The binder covered a mixed surface of helices and loops on its target, a response regulator receiver protein from Sphingobacteriaceae. This surface included a cluster of acidic residues, a neighbouring loop bearing tryptophan, methionine and proline, and a hydrophobic patch rich in isoleucine. The binder was a nanobody (VHH) of 123 residues. None of the designs was made or assayed, and all structures and effects on binding are computational predictions.

Target sequence: MSQILVCDDEQEILDITRLILEDAGHQVIAVIDSGAVASLIEQEQPDVLLIDLWMPGLSGDQVVRQLRNNGSMRHIPIVVISASKEGKEIAYAAGADDFLEKPYDIDDLVAIVEKQLV

Starting nanobody sequence: ELQLVESGGGLVQAGGSLTVSCAASGFPVSKARMGWSRQAPGKERELVAMIFINGDTMYADTVEGRFTISRDNAKNTLYLQMNSLKPEDTAMYYCVAEVLRFRGRTFGARAYWGQGTQVTVSG

Here is the predicted structure of the unmutated complex.
């Protein structure tokens, strides 16, 4: 059983992502506000961060850079999710461990999360 | 069927202003993350501006203070007001929308792109 932090500014995406990952046996913390991600990681110590790229306030790549520059949190596995053609390069340049393009197959979401837990 | 049609591009003098538009069909602009990207010849596509469902906006550093993104929900249209234009703003400007889609076991927002409108800044 693992704990996954999921950040996306669309509530419908968060709800569905939670259902998929909970059905796969994981606990999920869902957050809309990208500005809250760093504090939630510190508080809850999740095993994986799933984060959308384009969000108001801090974008996903800005959050990734923030985490990678913070010594206590810089090693958390991070998967960036985006519908953007440019998003993969942006994600890896910021320090993400993996990238998932939207829209995606449910099995691919579960697989990419579980890949990080090994 | 989802479509994005840009218009309003053209030739403008440096220091001038221009507004480009993106008419959306098949979804309400108030229910999607929308934005503008641009691509100059021989360069990579650059995200210029984004407007989110809650109305918040984001701009590239190269255009902040000069460009304003907005939407008109009644006309289902996205706008980019470009002021203080420079020759380096010359590019094809593309409208983009992330629209939530579900199809069998595939889900998530899908990006839709327009065909682009050319903006050329001389001088």

Residues are numbered sequentially along each chain, without an antibody numbering scheme. Each round applied substitutions to the best design so far, called the current lead, and was judged against it.

## Round 1: Asn54Asp

Asn54Asp, in the binder's CDR2 loop, was predicted to diminish binding. The asparagine had made no stable contact with the target, and the variant could not be placed reliably, so the contacts offered no explanation. Added negative charge may have been unfavourable near an acidic surface. The starting design remained the current lead.

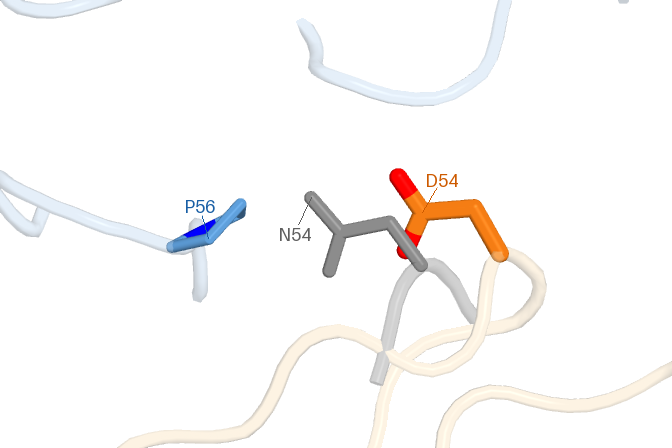
Asn54Asp near target Pro56, with the old side chain in gray, the new one in orange and the target in blue. Throughout, dashed lines are the polar contacts of just the one model drawn; only those that persist from model to model count as bonds in the text.

## Round 2: Phe107Tyr

The CDR3 substitution Phe107Tyr also diminished predicted binding. The phenylalanine had rested against target Ile13, Ile16, Ile20, Tyr104 and Leu109, and its backbone had hydrogen-bonded to that of Tyr104. No dependable model of the tyrosine complex emerged, but the cost of burying a hydroxyl group in this hydrophobic patch was a plausible cause.

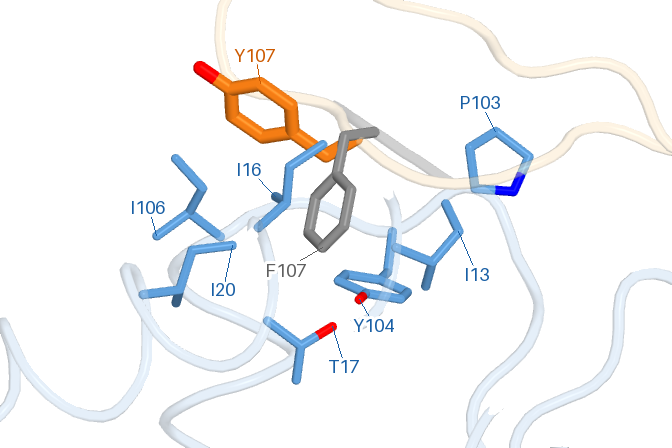
Phe107Tyr among target Ile13, Ile16, Ile20 and Tyr104.

## Round 3: Glu98Tyr

Binding was predicted to diminish with Glu98Tyr in CDR3. The glutamate had formed a salt bridge with target Lys102 while lying against Trp54 and Ala83. Tyrosine is larger and lacks the charge for that bridge, either of which could have mattered, although the variant's position on the target was uncertain.

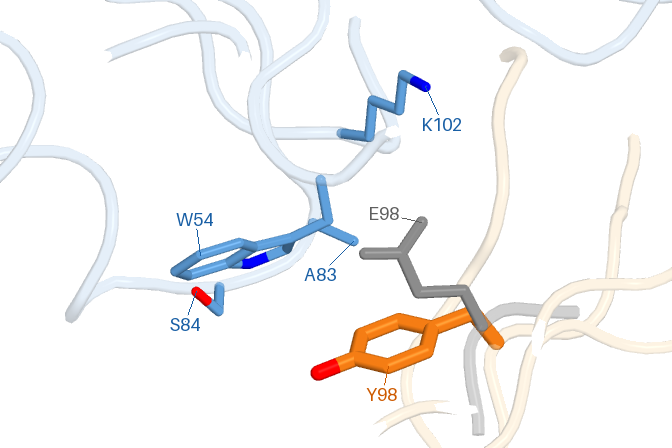
Glu98Tyr with target Trp54, Ala83, Ser84 and Lys102.

## Round 4: Phe52Ile

In CDR2, Phe52Ile was predicted to diminish binding, and the starting design was again retained. The aromatic ring had covered the target loop formed by Trp54, Met55 and Pro56. A shorter, branched side chain probably could not span the same area, but the variant gave no trustworthy bound structure in which to check this.

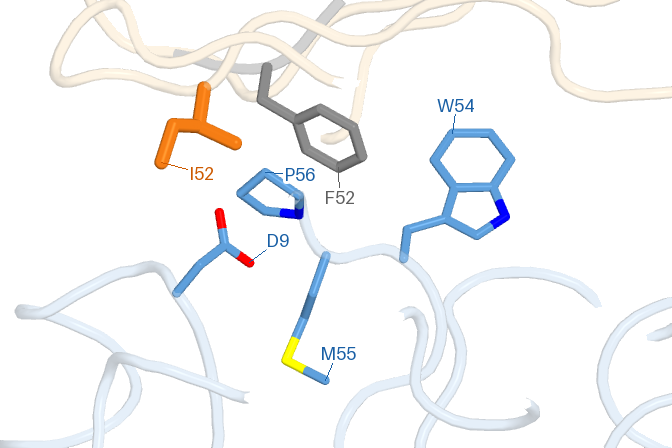
Phe52Ile beside target Asp9, Trp54, Met55 and Pro56.

## Round 5: Arg33Lys

Arg33Lys, in CDR1, was predicted to boost binding, and the variant became the current lead. The arginine had formed salt bridges with target Asp8, Asp9 and Asp52, touched Glu10 and hydrogen-bonded to the backbone of Trp54, all close to the like charge of Lys102. Lysine kept these interactions except the bridge to Asp8, while binder Ile53 lost contact with target Glu10. These losses did not explain the gain, though the slimmer lysine may have fitted the acidic cluster more easily.

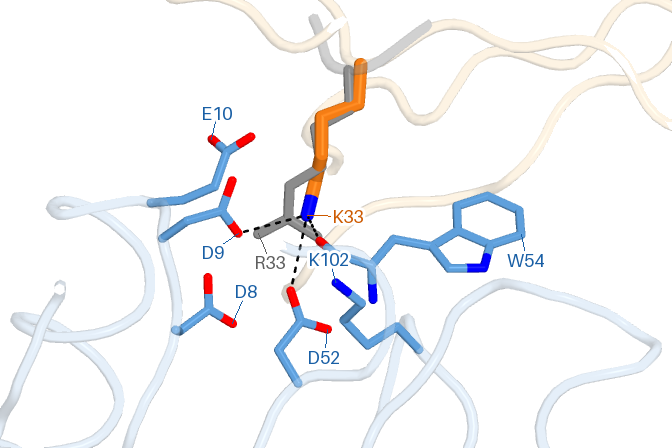
Arg33Lys with target Asp8, Asp9, Glu10, Asp52, Trp54 and Lys102.

## Round 6: Arg105Glu

Reversing a CDR3 charge with Arg105Glu diminished computed binding. The backbone hydrogen bond to target Ile106 persisted, but the salt bridge to target Asp107 gave way to a close approach of negative charges, a likely source of the penalty. Nearby, binder Thr106 gained a hydrogen bond to target Asp105 and lost its contact with Tyr104.

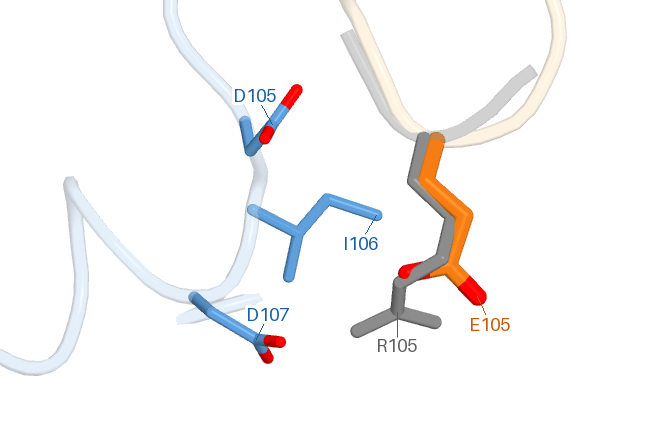
Arg105Glu next to target Asp105, Ile106 and Asp107.

## Round 7: Asp56Gly

Predicted binding was essentially unchanged by Asp56Gly in CDR2, which was not carried forward. Removing the side chain ended its contact with target Pro56. Elsewhere, binder Lys33 gained a salt bridge to target Glu10, and binder Met58 met target Trp54 as binder Glu98 left it. Either the Pro56 contact contributed little or these adjustments offset its loss.

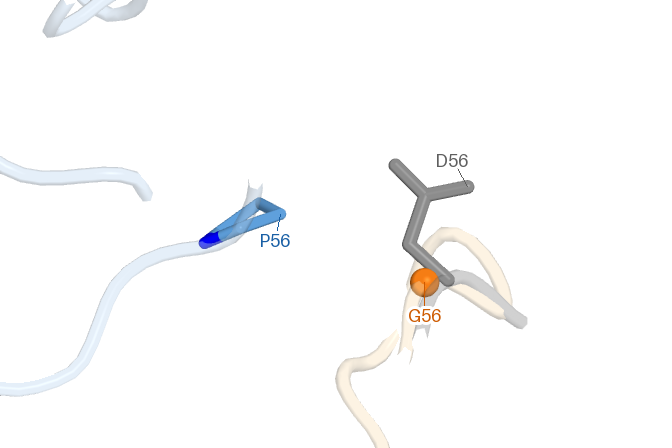
Asp56Gly beside target Pro56.

## Round 8: Asn54Phe and Glu98Phe

Together, Asn54Phe in CDR2 and Glu98Phe in CDR3 were predicted to diminish binding. Binder Asn54 had only grazed target Pro56, and its replacement found no lasting partner. Binder Phe98 still reached target Ala83 but lost the Lys102 salt bridge and the Trp54 contact. Binder Met50 also parted from Trp54, while binder Lys33 gained a bridge to target Glu10. The result agreed with round 3 in disfavouring a ring at position 98, but the effects of the two substitutions could not be separated.

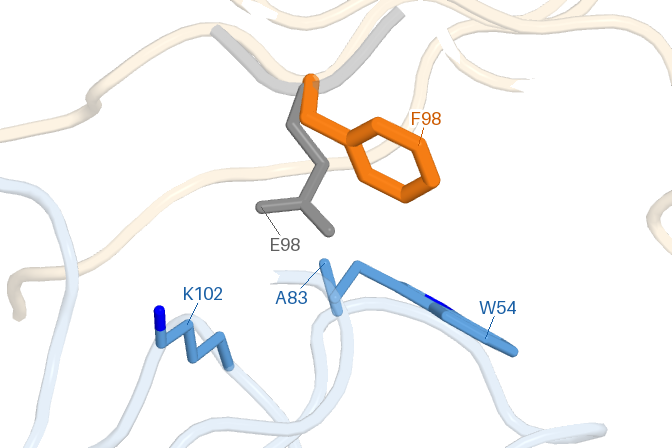
Glu98Phe with target Trp54, Ala83 and Lys102.

## Round 9: Arg105His

With Arg105His in CDR3, binding was again predicted to diminish. Histidine preserved the backbone hydrogen bond to target Ile106 but formed no salt bridge with Asp107. Binder Phe107 also lost target Leu109, and binder Ile53 regained target Glu10. Because a largely neutral residue fell short here, as an acidic one had, the arginine's salt bridge appeared useful in itself.

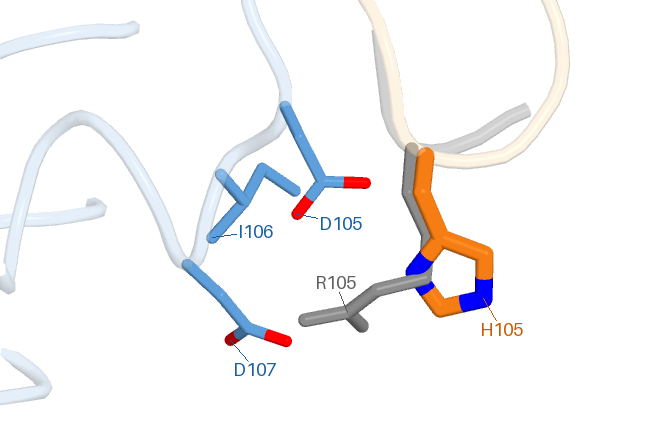
Arg105His next to target Asp105, Ile106 and Asp107.

## Round 10: Lys33Gln and Phe107Lys

Combining Lys33Gln in CDR1 with Phe107Lys in CDR3 was predicted to diminish binding sharply. No reliable bound arrangement was found. The pair removed the charge that had bridged to target Asp9 and Asp52, and put a charge where the ring had nestled among target Ile13, Ile16, Ile20, Tyr104, Ile106 and Leu109. Burying lysine is generally costly, but neither substitution was examined alone.

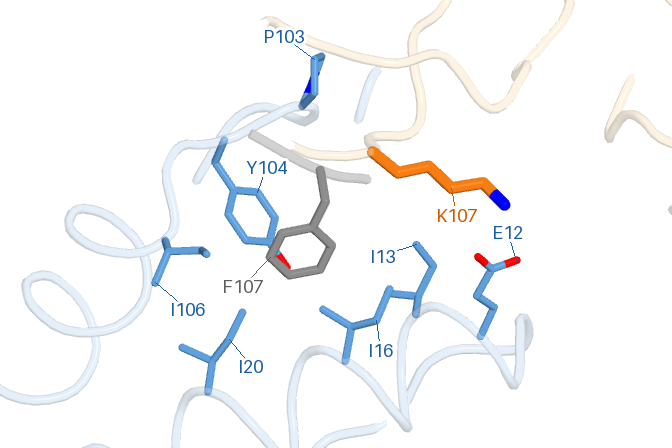
Phe107Lys, with the variant overlaid on the earlier design's pose, among target Ile13, Ile16, Ile20, Tyr104 and Ile106.

## Round 11: Phe52Val and Phe107Met

Phe52Val in CDR2 and Phe107Met in CDR3 jointly diminished modelled binding. Valine reached target Pro56 but no longer Trp54 or Met55. Methionine retained target Ile16, Ile20 and Tyr104, including the backbone hydrogen bond, but lost Ile13, Ile106 and Leu109. Binder Thr106 also left target Tyr104. New contacts from binder Lys33 to target Trp54, and from binder Met50 to target Met55 and Pro56, apparently did not make up for the thinner hydrophobic coverage.

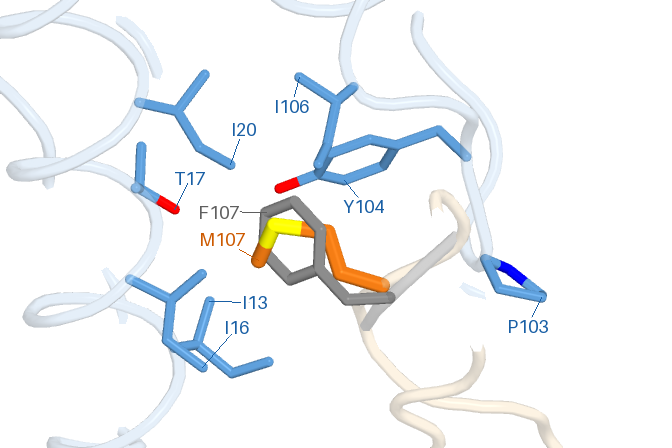
Phe107Met among target Ile13, Ile16, Ile20, Tyr104 and Ile106.

## Round 12: Lys33Asn

Lys33Asn in CDR1 left predicted binding about the same, so lysine was kept. Asparagine hydrogen-bonded to target Asp9 in place of the lysine's wider network, and binder Glu98 lost contact with target Ala83. The salt bridges at position 33 thus seemed to give little net benefit, perhaps because they required stripping water from a charge and holding it near target Lys102.

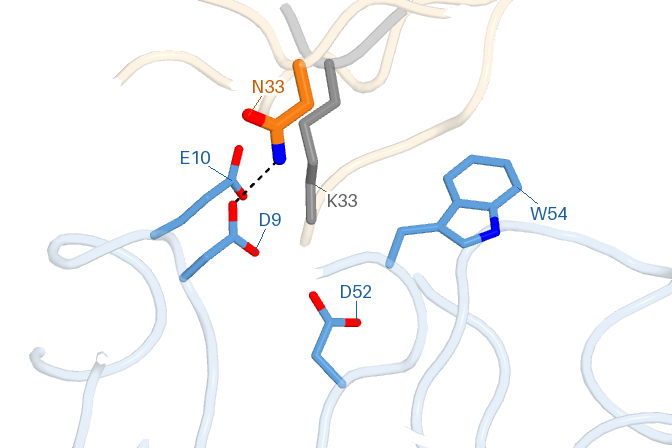
Lys33Asn with target Asp9, Glu10, Asp52 and Trp54.

## Round 13: Arg101Tyr

The CDR3 substitution Arg101Tyr was predicted to boost binding greatly, and it joined Arg33Lys in the current lead. The arginine had no persistent partner on the target, whereas the tyrosine lay against Pro103. Aromatic rings associate favourably with proline, which may account for the gain. Binder Ala109 also came against target Lys102, while binder Glu98 lost target Trp54 and approached the like charge of Asp52.

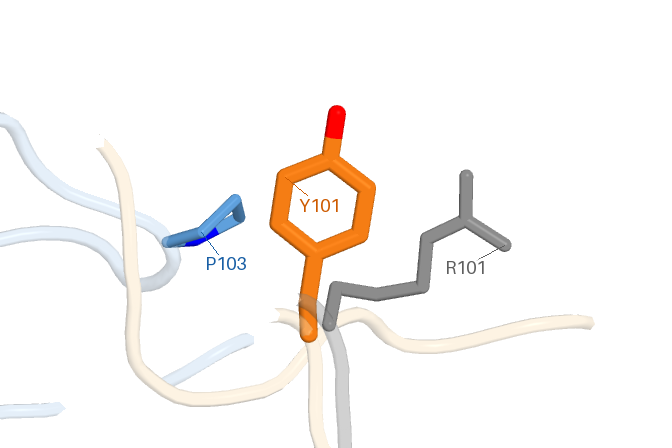
Arg101Tyr beside target Pro103.

## Round 14: Lys33Tyr and Arg110Met

Predicted binding diminished steeply when Lys33Tyr in CDR1 was paired with Arg110Met in CDR3. The tyrosine hydrogen-bonded to target Asp9 and Glu10 but gave up the salt bridges and the bond to the Trp54 backbone. Methionine touched target Pro103 as arginine had. Among other shifts, binder framework residue Glu44 came near the like charge of target Glu89. A bulky ring may have suited the acidic cluster poorly, and the pair also removed positive charge, so the loss could not be assigned to either substitution.

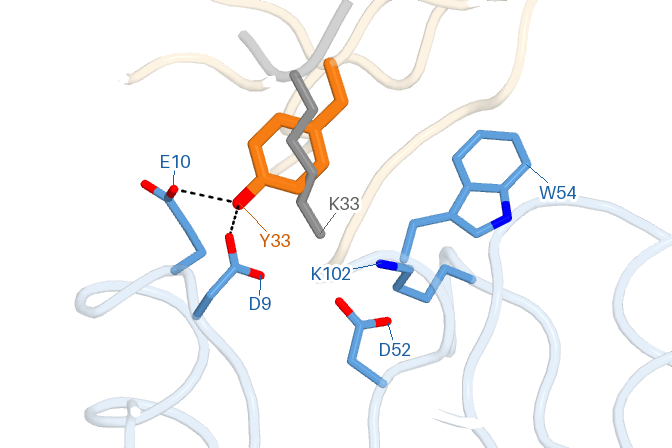
Lys33Tyr with target Asp9, Glu10, Asp52, Trp54 and Lys102.

## Round 15: Leu100Met and Tyr101Phe

Leu100Met and Tyr101Phe, both in CDR3, had no appreciable effect on predicted binding and were not adopted. Methionine kept the leucine's contacts with target Glu12 and Ile13 and added Glu10. Phenylalanine met target Pro103 as tyrosine had. Unless opposing effects cancelled, the ring at position 101 mattered more than its hydroxyl group.

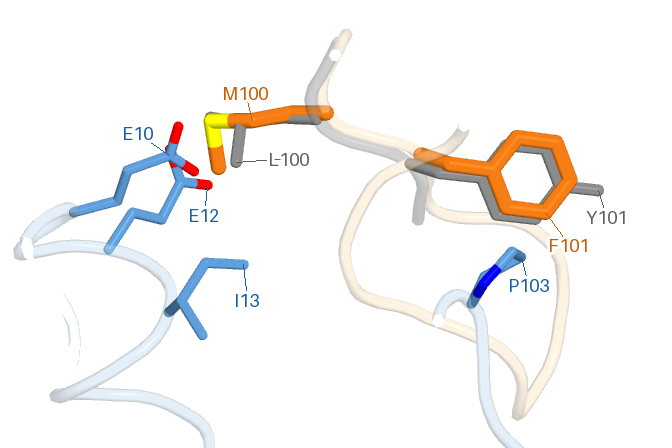
Leu100Met and Tyr101Phe with target Glu10, Glu12, Ile13 and Pro103.

## Round 16: Phe102Asn

Computed binding held roughly steady with Phe102Asn in CDR3, and the current lead was unchanged. The phenylalanine had leaned on target Ile16, which asparagine scarcely reached, and binder Glu98 drew near the like charge of target Glu10. The tolerance of a small polar residue suggested that this ring contributed little.

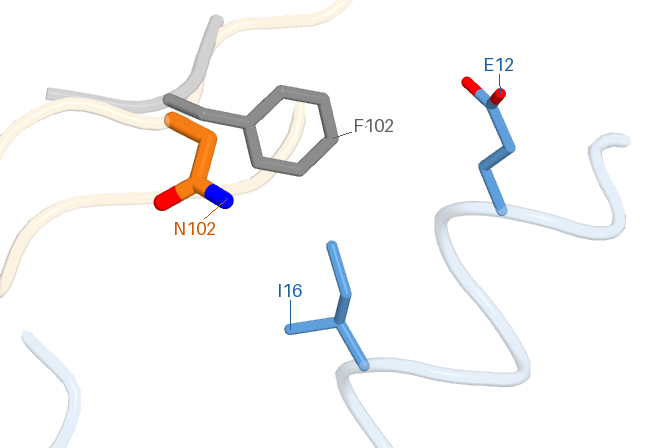
Phe102Asn near target Glu12 and Ile16.

## Round 17: Phe52Tyr

Adding a hydroxyl group in CDR2 through Phe52Tyr was predicted to diminish binding. The contacts did not show why: tyrosine still covered target Trp54, Met55 and Pro56, and binder Glu98 and Phe102 gained contacts with target Trp54 and Ile13, respectively. One possibility was that the hydroxyl became partly buried without a hydrogen-bonding partner.

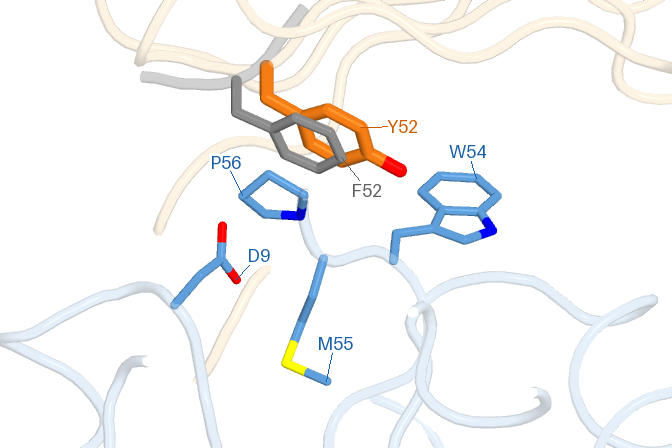
Phe52Tyr beside target Asp9, Trp54, Met55 and Pro56.

## Round 18: Ile53Lys and Phe102His

Ile53Lys in CDR2 and Phe102His in CDR3 were together predicted to boost binding, and both entered the current lead. Lysine kept the isoleucine's contact with target Glu10 and added a salt bridge to it. Histidine lost the contact with target Ile16 and made no other stable one, while binder Glu98 returned to target Trp54. The new salt bridge was a plausible contributor, given the tolerance at position 102 in round 16, but no variant isolated it.

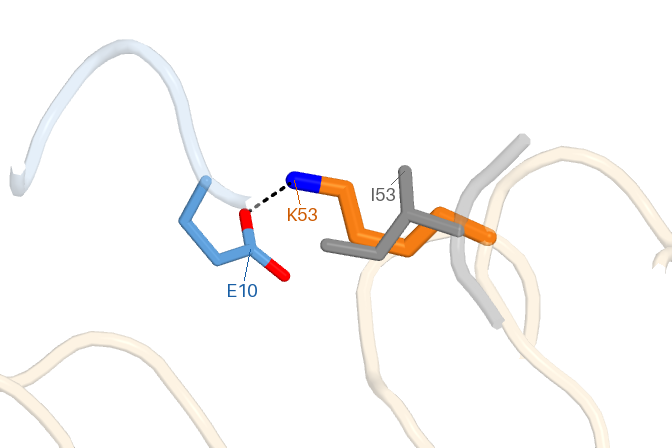
Ile53Lys beside target Glu10.

## The resulting design and the target's preferences

The round 18 variant was the best overall and was predicted to bind far better than the starting design. It carried Arg33Lys, Ile53Lys, Arg101Tyr and Phe102His.

Final nanobody sequence: ELQLVESGGGLVQAGGSLTVSCAASGFPVSKAKMGWSRQAPGKERELVAMIFKNGDTMYADTVEGRFTISRDNAKNTLYLQMNSLKPEDTAMYYCVAEVLYHRGRTFGARAYWGQGTQVTVSG

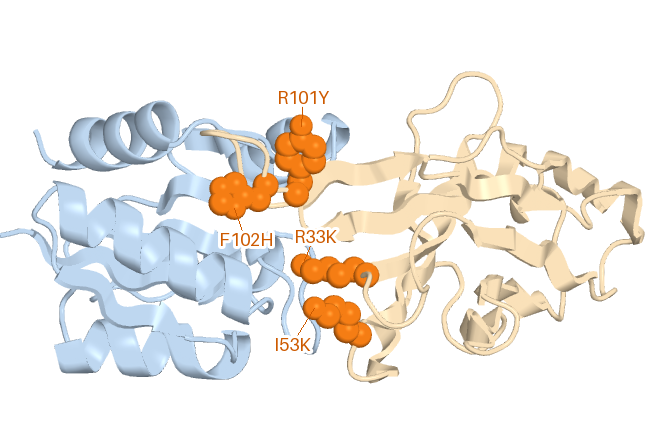
The whole final complex, with the target in pale blue, the binder in pale orange and the side chains that differ from the start as orange spheres.

The final interface was modelled with confidence. Binder Phe107 occupied the hydrophobic patch around target Ile16, Ile20 and Tyr104, and the backbones of binder Arg105 and Phe107 paired with those of target Ile106 and Tyr104. Binder Leu47, Met50, Phe52, Val96 and Glu98 surrounded target Trp54, and binder framework residue Arg45 formed a salt bridge with target Glu86.

For the nonpolar parts of this surface, the predictions favoured phenylalanine at binder positions 52 and 107, and an aromatic ring at 101 against target Pro103. For the charged parts, they favoured binder Glu98 opposite target Lys102 and binder Arg105 opposite target Asp107, with less direct support for binder Lys53 opposite target Glu10. Binder position 33 was better served by lysine than by arginine, and asparagine did about as well as lysine. Positions 56 and 102 tolerated the loss of their contacts.

The predictions argued against acidic residues at binder positions 54 and 105, histidine at 105, a ring at 98, a smaller branched side chain at 52, and even tyrosine's added hydroxyl at 52 or 107. Evidence from paired substitutions alone also cautioned against tyrosine at 33 and against lysine or methionine at 107.